# Side-chain recognition of a 4-vinyl reductase domain protein by a minibinder

The target is a 4-vinyl reductase (4VR) domain-containing protein from the Patescibacteria group.

Target sequence: MLEDQEIQKILEIKGLVRGVVFQTDREYVLEEKGEAGLKKLEEEIKKTGQAIKYRKDFKTTDWYPLGWRILSLLVIQETFDWGEQEIFKMGEAAPKHSFIVKTILRYFISLEKTFAETAKYWEKHYSIGKLEAPEIDIKKHHLVLRLSDFKSHPILCIYYRGYFKSLTSLIIRASQINIQETKCVNKGDQYHEFVIDWE

Starting binder sequence: EKEEIIEFFKRLRKYLKEGNEKEAVKVVKDFAKKHGIKISNPDMSLSDVLEFFAKQLSPFGFIMVDIDELIEVLEELIKLLEAN

Predicted complex (target, then binder):
Amino acid sequence: MLEDQEIQKILEIKGLVRGVVFQTDREYVLEEKGEAGLKKLEEEIKKTGQAIKYRKDFKTTDWYPLGWRILSLLVIQETFDWGEQEIFKMGEAAPKHSFIVKTILRYFISLEKTFAETAKYWEKHYSIGKLEAPEIDIKKHHLVLRLSDFKSHPILCIYYRGYFKSLTSLIIRASQINIQETKCVNKGDQYHEFVIDWE
Amino acid sequence: EKEEIIEFFKRLRKYLKEGNEKEAVKVVKDFAKKHGIKISNPDMSLSDVLEFFAKQLSPFGFIMVDIDELIEVLEELIKLLEAN
Repeated sequence: MLEDQEIQKILEIKGLVRGVVFQTDREYVLEEKGEAGLKKLEEEIKKTGQAIKYRKDFKTTDWYPLGWRILSLLVIQETFDWGEQEIFKMGEAAPKHSFIVKTILRYFISLEKTFAETAKYWEKHYSIGKLEAPEIDIKKHHLVLRLSDFKSHPILCIYYRGYFKSLTSLIIRASQINIQETKCVNKGDQYHEFVIDWE
Repeated sequence: EKEEIIEFFKRLRKYLKEGNEKEAVKVVKDFAKKHGIKISNPDMSLSDVLEFFAKQLSPFGFIMVDIDELIEVLEELIKLLEAN
């Protein structure tokens, strides 16, 4: 159970996030744990003193505290006894929920174009951070992503490793895709760096 | 499947430009039903159409705050799919 001091530190994290991320988290919890699980999650979040409601209360386009998203993910992890692997899988599932995106990506998408659009993803969803793809090498099966100016919490690093792996898998027809966070702001680096390789 | 998605986007764009809320909503509901996509409000409004697309296009980083922005996104997606 999160202590009050930990909750306060999380709530002091600067930045805003769009409501759509909470809707995505809700849908994953509903799929994995059903209505009963979602109700249990809402009860556990009330204990933090925050008015985070997963039902229809989040507006897709509204800005909400980034600390709410981080707190929400930590409470999810504790409520369902989910470790890092489960949070990684949660991130992996997020791009795959979209029938429309999966279909579109199969018809016209290069890695360059996809990650140029994904660089815009960060600015459209978060008020802090800048996502870039400084290296895309199709012949070497190698992709580098950089997330700068994003000081938040390690749980998001785990989530976004899953997310970026999954997004790459929708574009690349590979038997195996591996992702590694090679630099992390939460470990003292200047920015987050993700390296993706595939076979 | 590609032609189906292009037709879906074109029909939706047409009704949104015309201000035909009833037909715009119907197009989205029919598409969602055909492909097993859950919609949270069976009495869908234009606000629910925006929410539907925010969820479906989030991996591309598209966030539509109003109907005019949704129309612009649909036009872009149609162009991308037709350039194939």

The structures and binding effects described here, however plausible, are computed predictions rather than measurements.

## 1. F31W

With F31W in place, the binder is predicted to roughly match its parent, the best design so far. In binder helix 2, Phe31 rests against target Phe99 and Ile100, whereas the larger Trp31 only grazes them. Another largely nonpolar ring seems tolerable here, but the substitution is not kept.

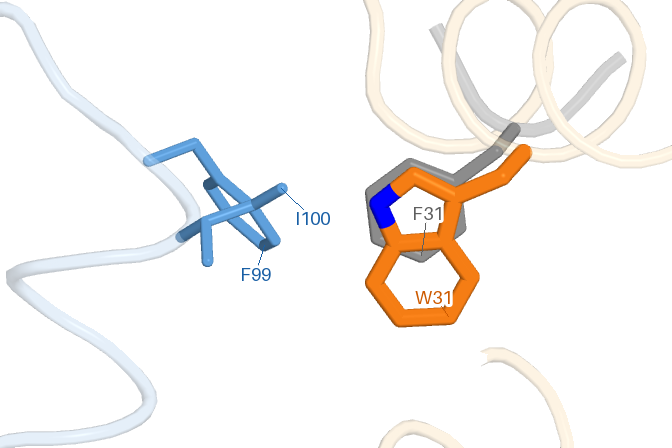
F31W beside target Phe99 and Ile100, with the old side chain gray, the new one orange and target residues blue. These views use one predicted model apiece and draw its polar contacts as dashes; the text goes by what most predictions agree on, which may be fewer bonds.

## 2. I5L and L81G

The binder with I5L and L81G is predicted to bind far more avidly than the parent. In helix 1, Ile5 meets target Thr103, while Leu5 also reaches target Ile100 and Phe108. In helix 4, Gly81 removes a leucine that only brushed the target. Binder Ile6 and Phe9 also settle against Phe108, suggesting better burial of this ring, although neither substitution can be credited alone. Both are carried forward.

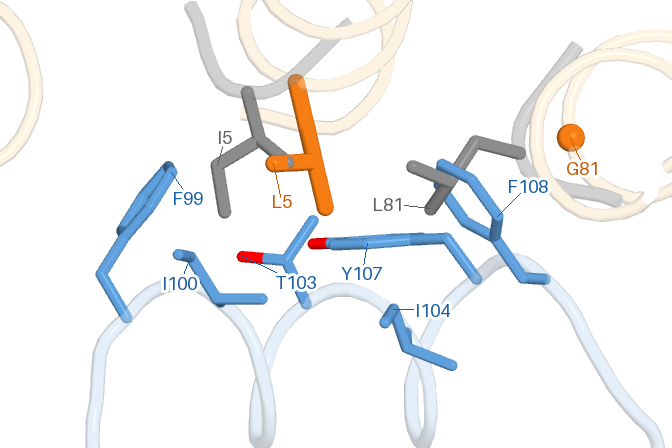
I5L and L81G among target Ile100, Thr103, Tyr107 and Phe108.

## 3. I6M and F60W

Together, I6M and F60W are expected to lower affinity. Met6 preserves the contact with target Phe108. In helix 3, Trp60 keeps the phenylalanine's target partners, Val101, Ile104, Leu105 and Ile109, and adds Tyr121. Binder Glu1, however, loses its hydrogen bond to target Tyr107, so the extra bulk may disturb the fit elsewhere. The parent stands.

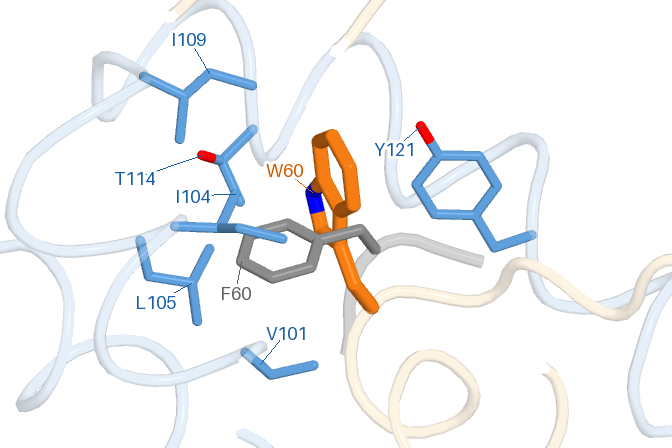
F60W with target Val101, Ile104, Leu105, Ile109 and Tyr121.

## 4. A54N

With A54N in place, the binder is predicted to underperform the parent. Ala54 in helix 3 scarcely reaches target Thr60, whereas the asparagine amide hydrogen-bonds to it. That local gain does not explain the decline, which may reflect binder Glu1 parting from target Phe99 and losing its hydrogen bond to Tyr107. This candidate is set aside.

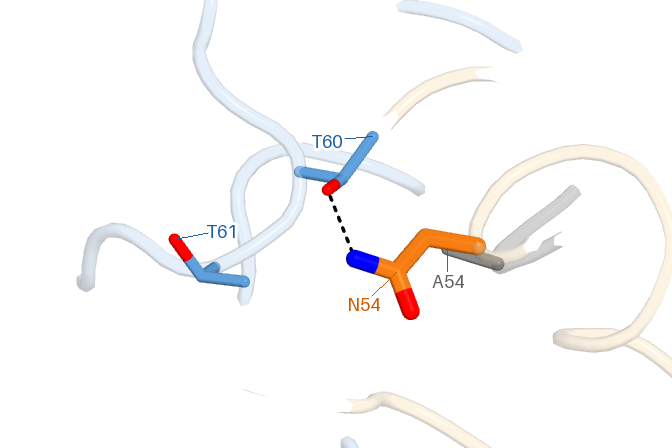
A54N near target Thr60 and Thr61.

## 5. E1M and M64P

The binder with E1M and M64P should, by prediction, bind less avidly than the parent. At the N-terminus, Met1 still meets target Phe99 but cannot reproduce the glutamate's salt bridge to target Arg106 or hydrogen bond to Tyr107. Loop position 64 skims target Thr61 either way. Lost polar contacts or proline's backbone constraint could be responsible, and neither substitution is kept.

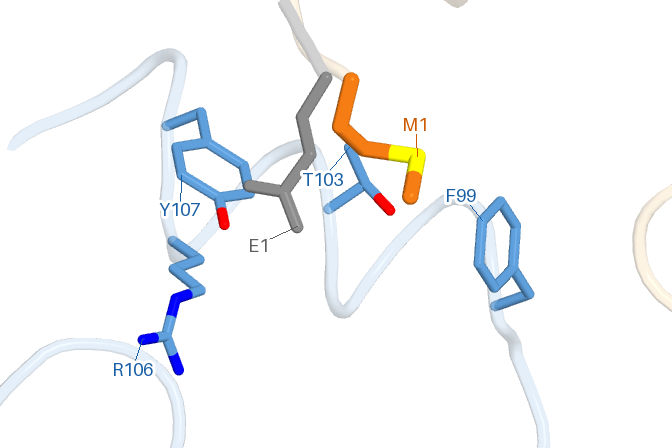
E1M with target Phe99, Thr103, Arg106 and Tyr107.

## 6. K55M

K55M is expected to raise affinity for the target. In helix 3, Lys55 forms a salt bridge with target Glu27 but lies near the like charge of target Arg26. Neutral Met55 rests against target Glu27 and Lys96, and binder Glu51 now pairs with Arg26, though it also approaches Glu27. An uncharged chain plausibly suits this patch of mixed charges. The candidate becomes the parent.

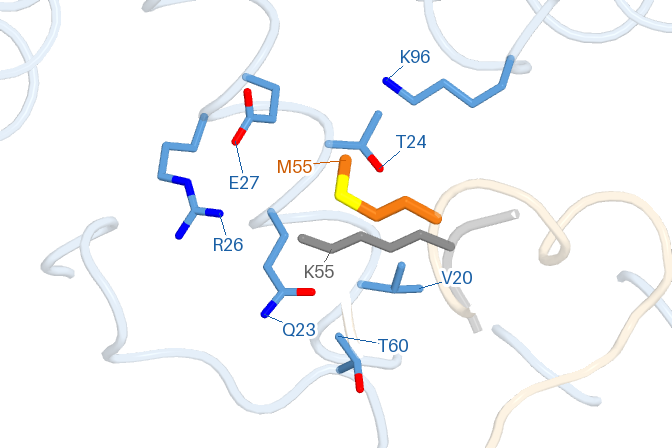
K55M among target Gln23, Arg26, Glu27 and Lys96.

## 7. G81W

With G81W in place, the modelled binder falls short of the parent. Trp81 leans on target Phe108, which glycine hardly reached, but binder Leu5 and Phe9 lose that same ring. The indole appears to compete with helix 1 for one surface, and glycine stays.

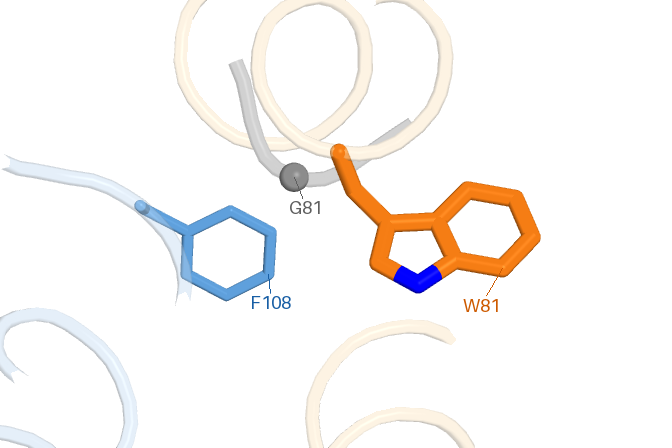
G81W next to target Phe108.

## 8. F31Y

The binder with F31Y is predicted to bind far less avidly than the parent. Tyr31 still lies against target Phe99 and Ile100, while binder Glu1 loses its polar links to target Arg106 and Tyr107. Since tryptophan was tolerated in an earlier parent, size alone is an unlikely cause; placing a hydroxyl in nonpolar surroundings may be the cost. Phe31 remains.

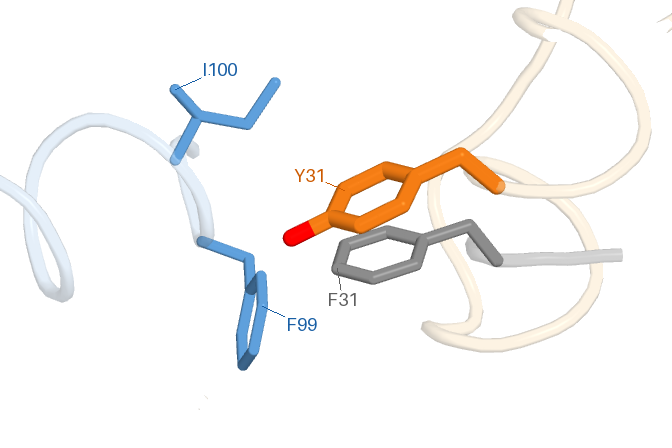
F31Y beside target Phe99 and Ile100.

## 9. S58A and V65E

S58A and V65E are jointly expected to raise affinity. In helix 3, Ala58 is as marginal to target Tyr121 and His125 as serine was, and loop residue Glu65 retains valine's contact with target Thr61. These contacts leave the gain unexplained, although later models of this design show a potentially helpful salt bridge from Glu65 to target Arg18. Both substitutions are adopted.

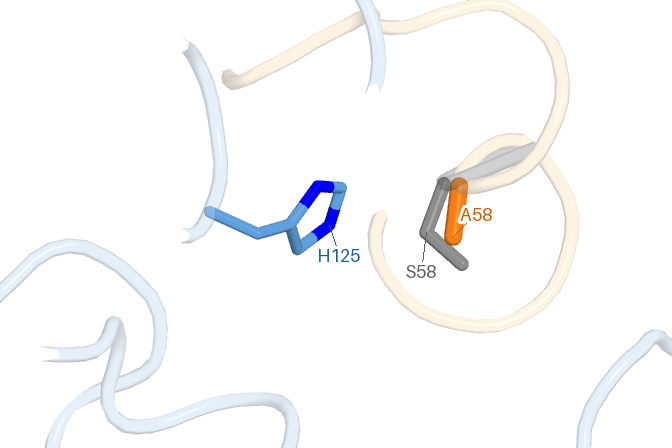
S58A near target His125.

## 10. A54N and Q56E

With A54N and Q56E in place, the binder is predicted to outperform the parent. Asn54 hydrogen-bonds to target Thr60, as does binder Glu51, which leaves target Arg26. Further along helix 3, Glu56 preserves glutamine's hydrogen bond to target Ser98 and its contact with target Lys96, now offering a complementary charge. Because A54N alone was unfavorable in an earlier parent, the benefit may come from Glu56 or from the combination. Both are carried forward.

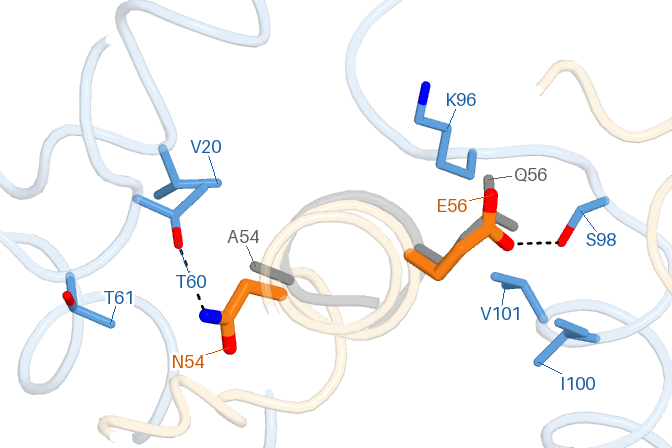
Q56E and A54N with target Thr60, Lys96 and Ser98.

## 11. E4N and L80E

E4N and L80E are expected to lower affinity sharply. In helix 1, Asn4 gives up only a glancing contact with target Phe99. In helix 4, Glu80 trades leucine's contact with target Phe108 for a salt bridge to target Lys113. An ion pair may poorly repay the lost hydrophobic cover, although asparagine could also weaken helix 1. Both are discarded.

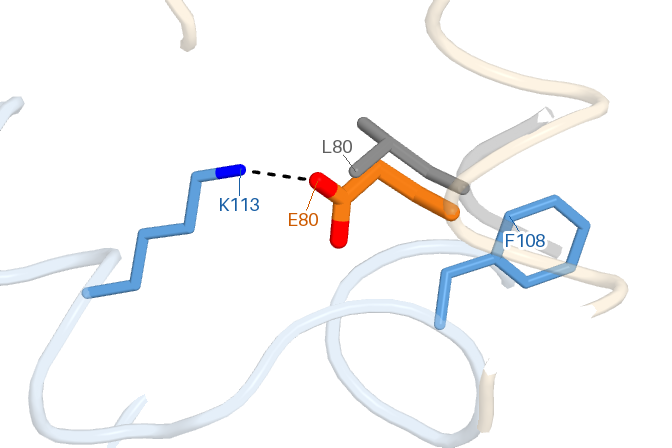
L80E with target Phe108 and Lys113.

## 12. E1D and M55I

The binder with E1D and M55I should bind far less avidly than the parent, according to the prediction. Position 1 is peripheral in this parent and remains so. Met55 spans target Gln23, Thr24, Glu27, Thr60 and Lys96, whereas Ile55 merely grazes target Val20, Gln23 and Thr60. The shorter, β-branched chain probably lacks the necessary reach. The parent is retained.

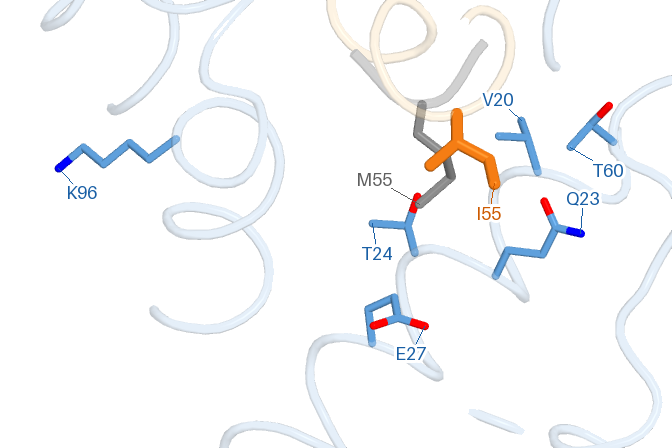
M55I among target Gln23, Thr24, Glu27, Thr60 and Lys96.

## 13. I63M

With I63M in place, the binder is predicted to fall far behind the parent. Loop residue Ile63 nestles among target Arg18, Val20, Thr61 and His125, of which Met63 keeps only Arg18 and Val20. Binder helix 1 also loses contacts with target Ile100 and Phe108. Unlike position 55, this site seems to prefer a compact, branched shape, and isoleucine stays.

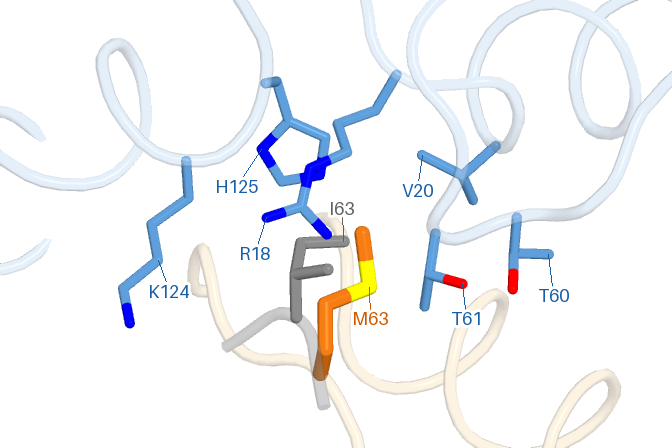
I63M with target Arg18, Val20, Thr61 and His125.

## 14. N54D

The binder with N54D is predicted to bind much less avidly than the parent. Asp54 abandons target Thr60 for a salt bridge with target Lys124, and binder Glu51 loses its hydrogen bonds to Thr60 as well. Aspartate has asparagine's shape but carries a charge and lacks its donor group, which may draw helix 3 out of position. Asn54 is kept.

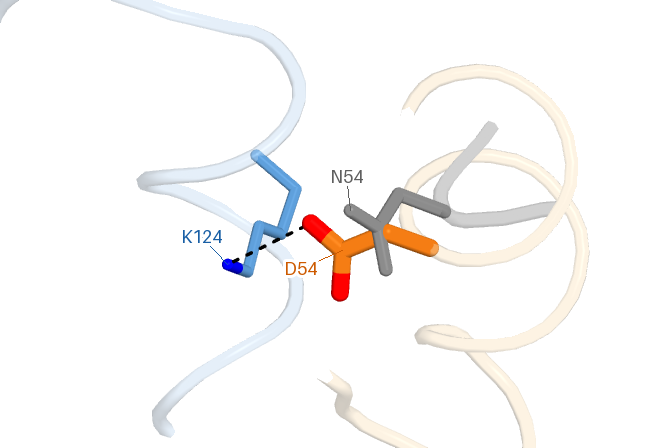
N54D near target Lys124, with the old binder superimposed on the new pose.

## 15. E56Q and G81L

E56Q and G81L, both reversions, are expected to lower affinity greatly. Gln56 gains hydrogen bonds to the backbone of target Phe99 and Ile100 but removes the negative charge beside target Lys96. Leu81 engages target Phe108 while binder Leu5 and Ile6 lose it, echoing the displacement seen with Trp81. Either effect could outweigh the added bonds, and the parent stands.

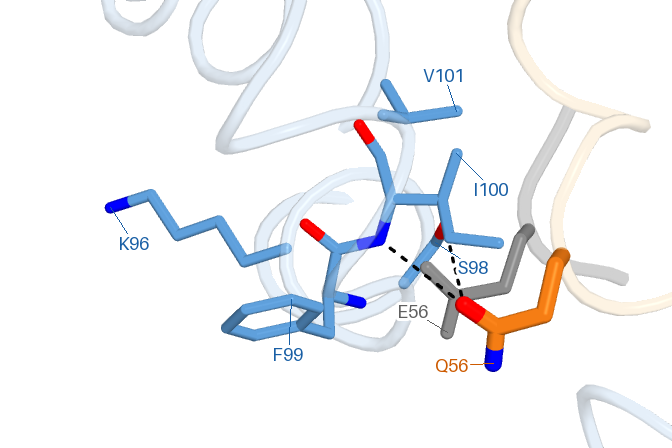
E56Q with target Lys96, Ser98, Phe99 and Ile100.

## 16. A58R and F60L

With A58R and F60L in place, the binder is computed to perform about as well as the parent. Arg58 extends well beyond alanine, meeting target Val20, Val21, His125 and Tyr163 and hydrogen-bonding to Thr24. Leu60 holds target Ile104 and Leu105 but releases Val101 and Ile109. A gain and a loss may cancel, though neither is tested alone. The parent is unchanged.

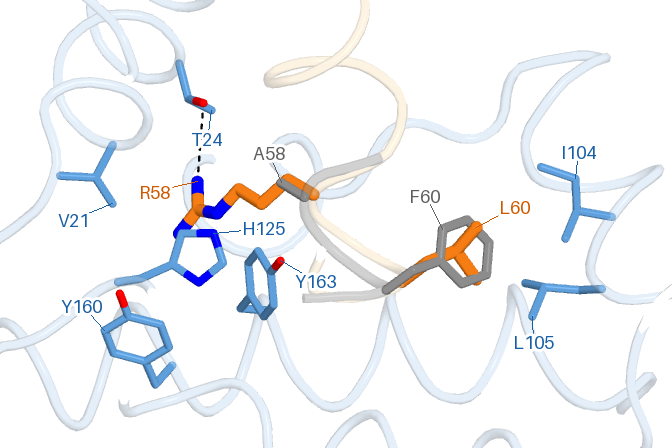
F60L and A58R among target Thr24, Ile104, Leu105, His125 and Tyr163.

## 17. E56G and L77Q

The binder with E56G and L77Q is expected to bind far less avidly than the parent. Gly56 forfeits the contact with target Lys96 and the hydrogen bond to Ser98, and may loosen helix 3. In helix 4, polar Gln77 only skims target Ile104, where leucine sat firmly. Both substitutions plausibly contribute, and neither is adopted.

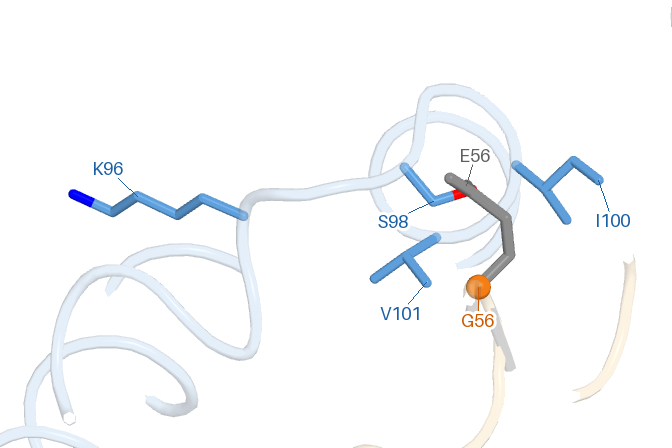
E56G near target Lys96, Ser98, Ile100 and Val101.

## 18. L5W and E65K

L5W and E65K are expected to lower affinity steeply. Trp5 adds target Phe99 to leucine's partners, but binder Phe31 and Ile37 lose target Ile100, which suggests crowding. Lys65 loses the salt bridge to target Arg18, whose charge it now shares, and withdraws from target Thr61. The effects cannot be separated, and both substitutions are dropped.

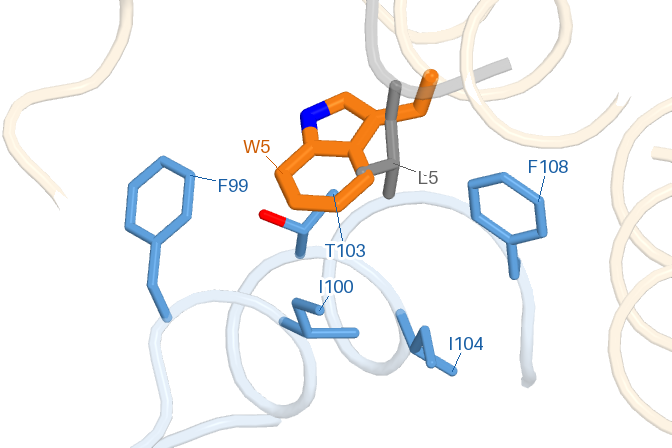
L5W with target Phe99, Ile100, Thr103 and Phe108.

## The resulting design and the target's preferences

Candidate 10 is the best design overall and is predicted to bind far better than the starting one. It carries I5L, A54N, K55M, Q56E, S58A, V65E and L81G.

Final binder sequence: EKEELIEFFKRLRKYLKEGNEKEAVKVVKDFAKKHGIKISNPDMSLSDVLEFFNMELAPFGFIMEDIDELIEVLEELIKLGEAN

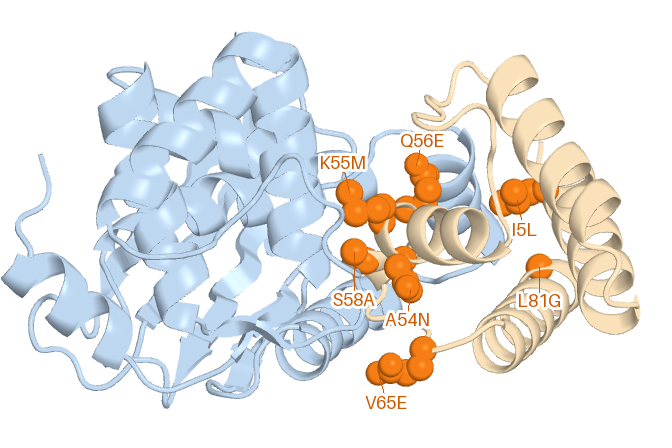
The final complex, with the target pale blue, the binder pale orange and side chains that differ from the start as orange spheres.

The predictions favor closely fitted nonpolar cover for the target surface from Phe99 to Ile109. Binder Leu5, Ile6, Phe9 and Leu80 surround target Phe108, binder Phe31 covers target Phe99 and Ile100, and binder Phe60 and Leu77 meet target Ile104. Glycine at binder position 81 appears to leave room for this arrangement.

On the more polar surface, they favor a long, neutral methionine at binder position 55 and a branched isoleucine at 63. Binder Glu51 and Asn54 supply hydrogen bonds to target Thr60, while glutamates at 56 and 65 face target Lys96 and Arg18, although the evidence for these last two comes only from paired substitutions.

The predictions argue against bulk at binder position 81, tyrosine at 31 and aspartate at 54, and less directly against polar residues at 77 and 80 or lysine at 65. Across these candidates, a larger ring or a new salt bridge is seldom favored when it displaces contacts that already fit.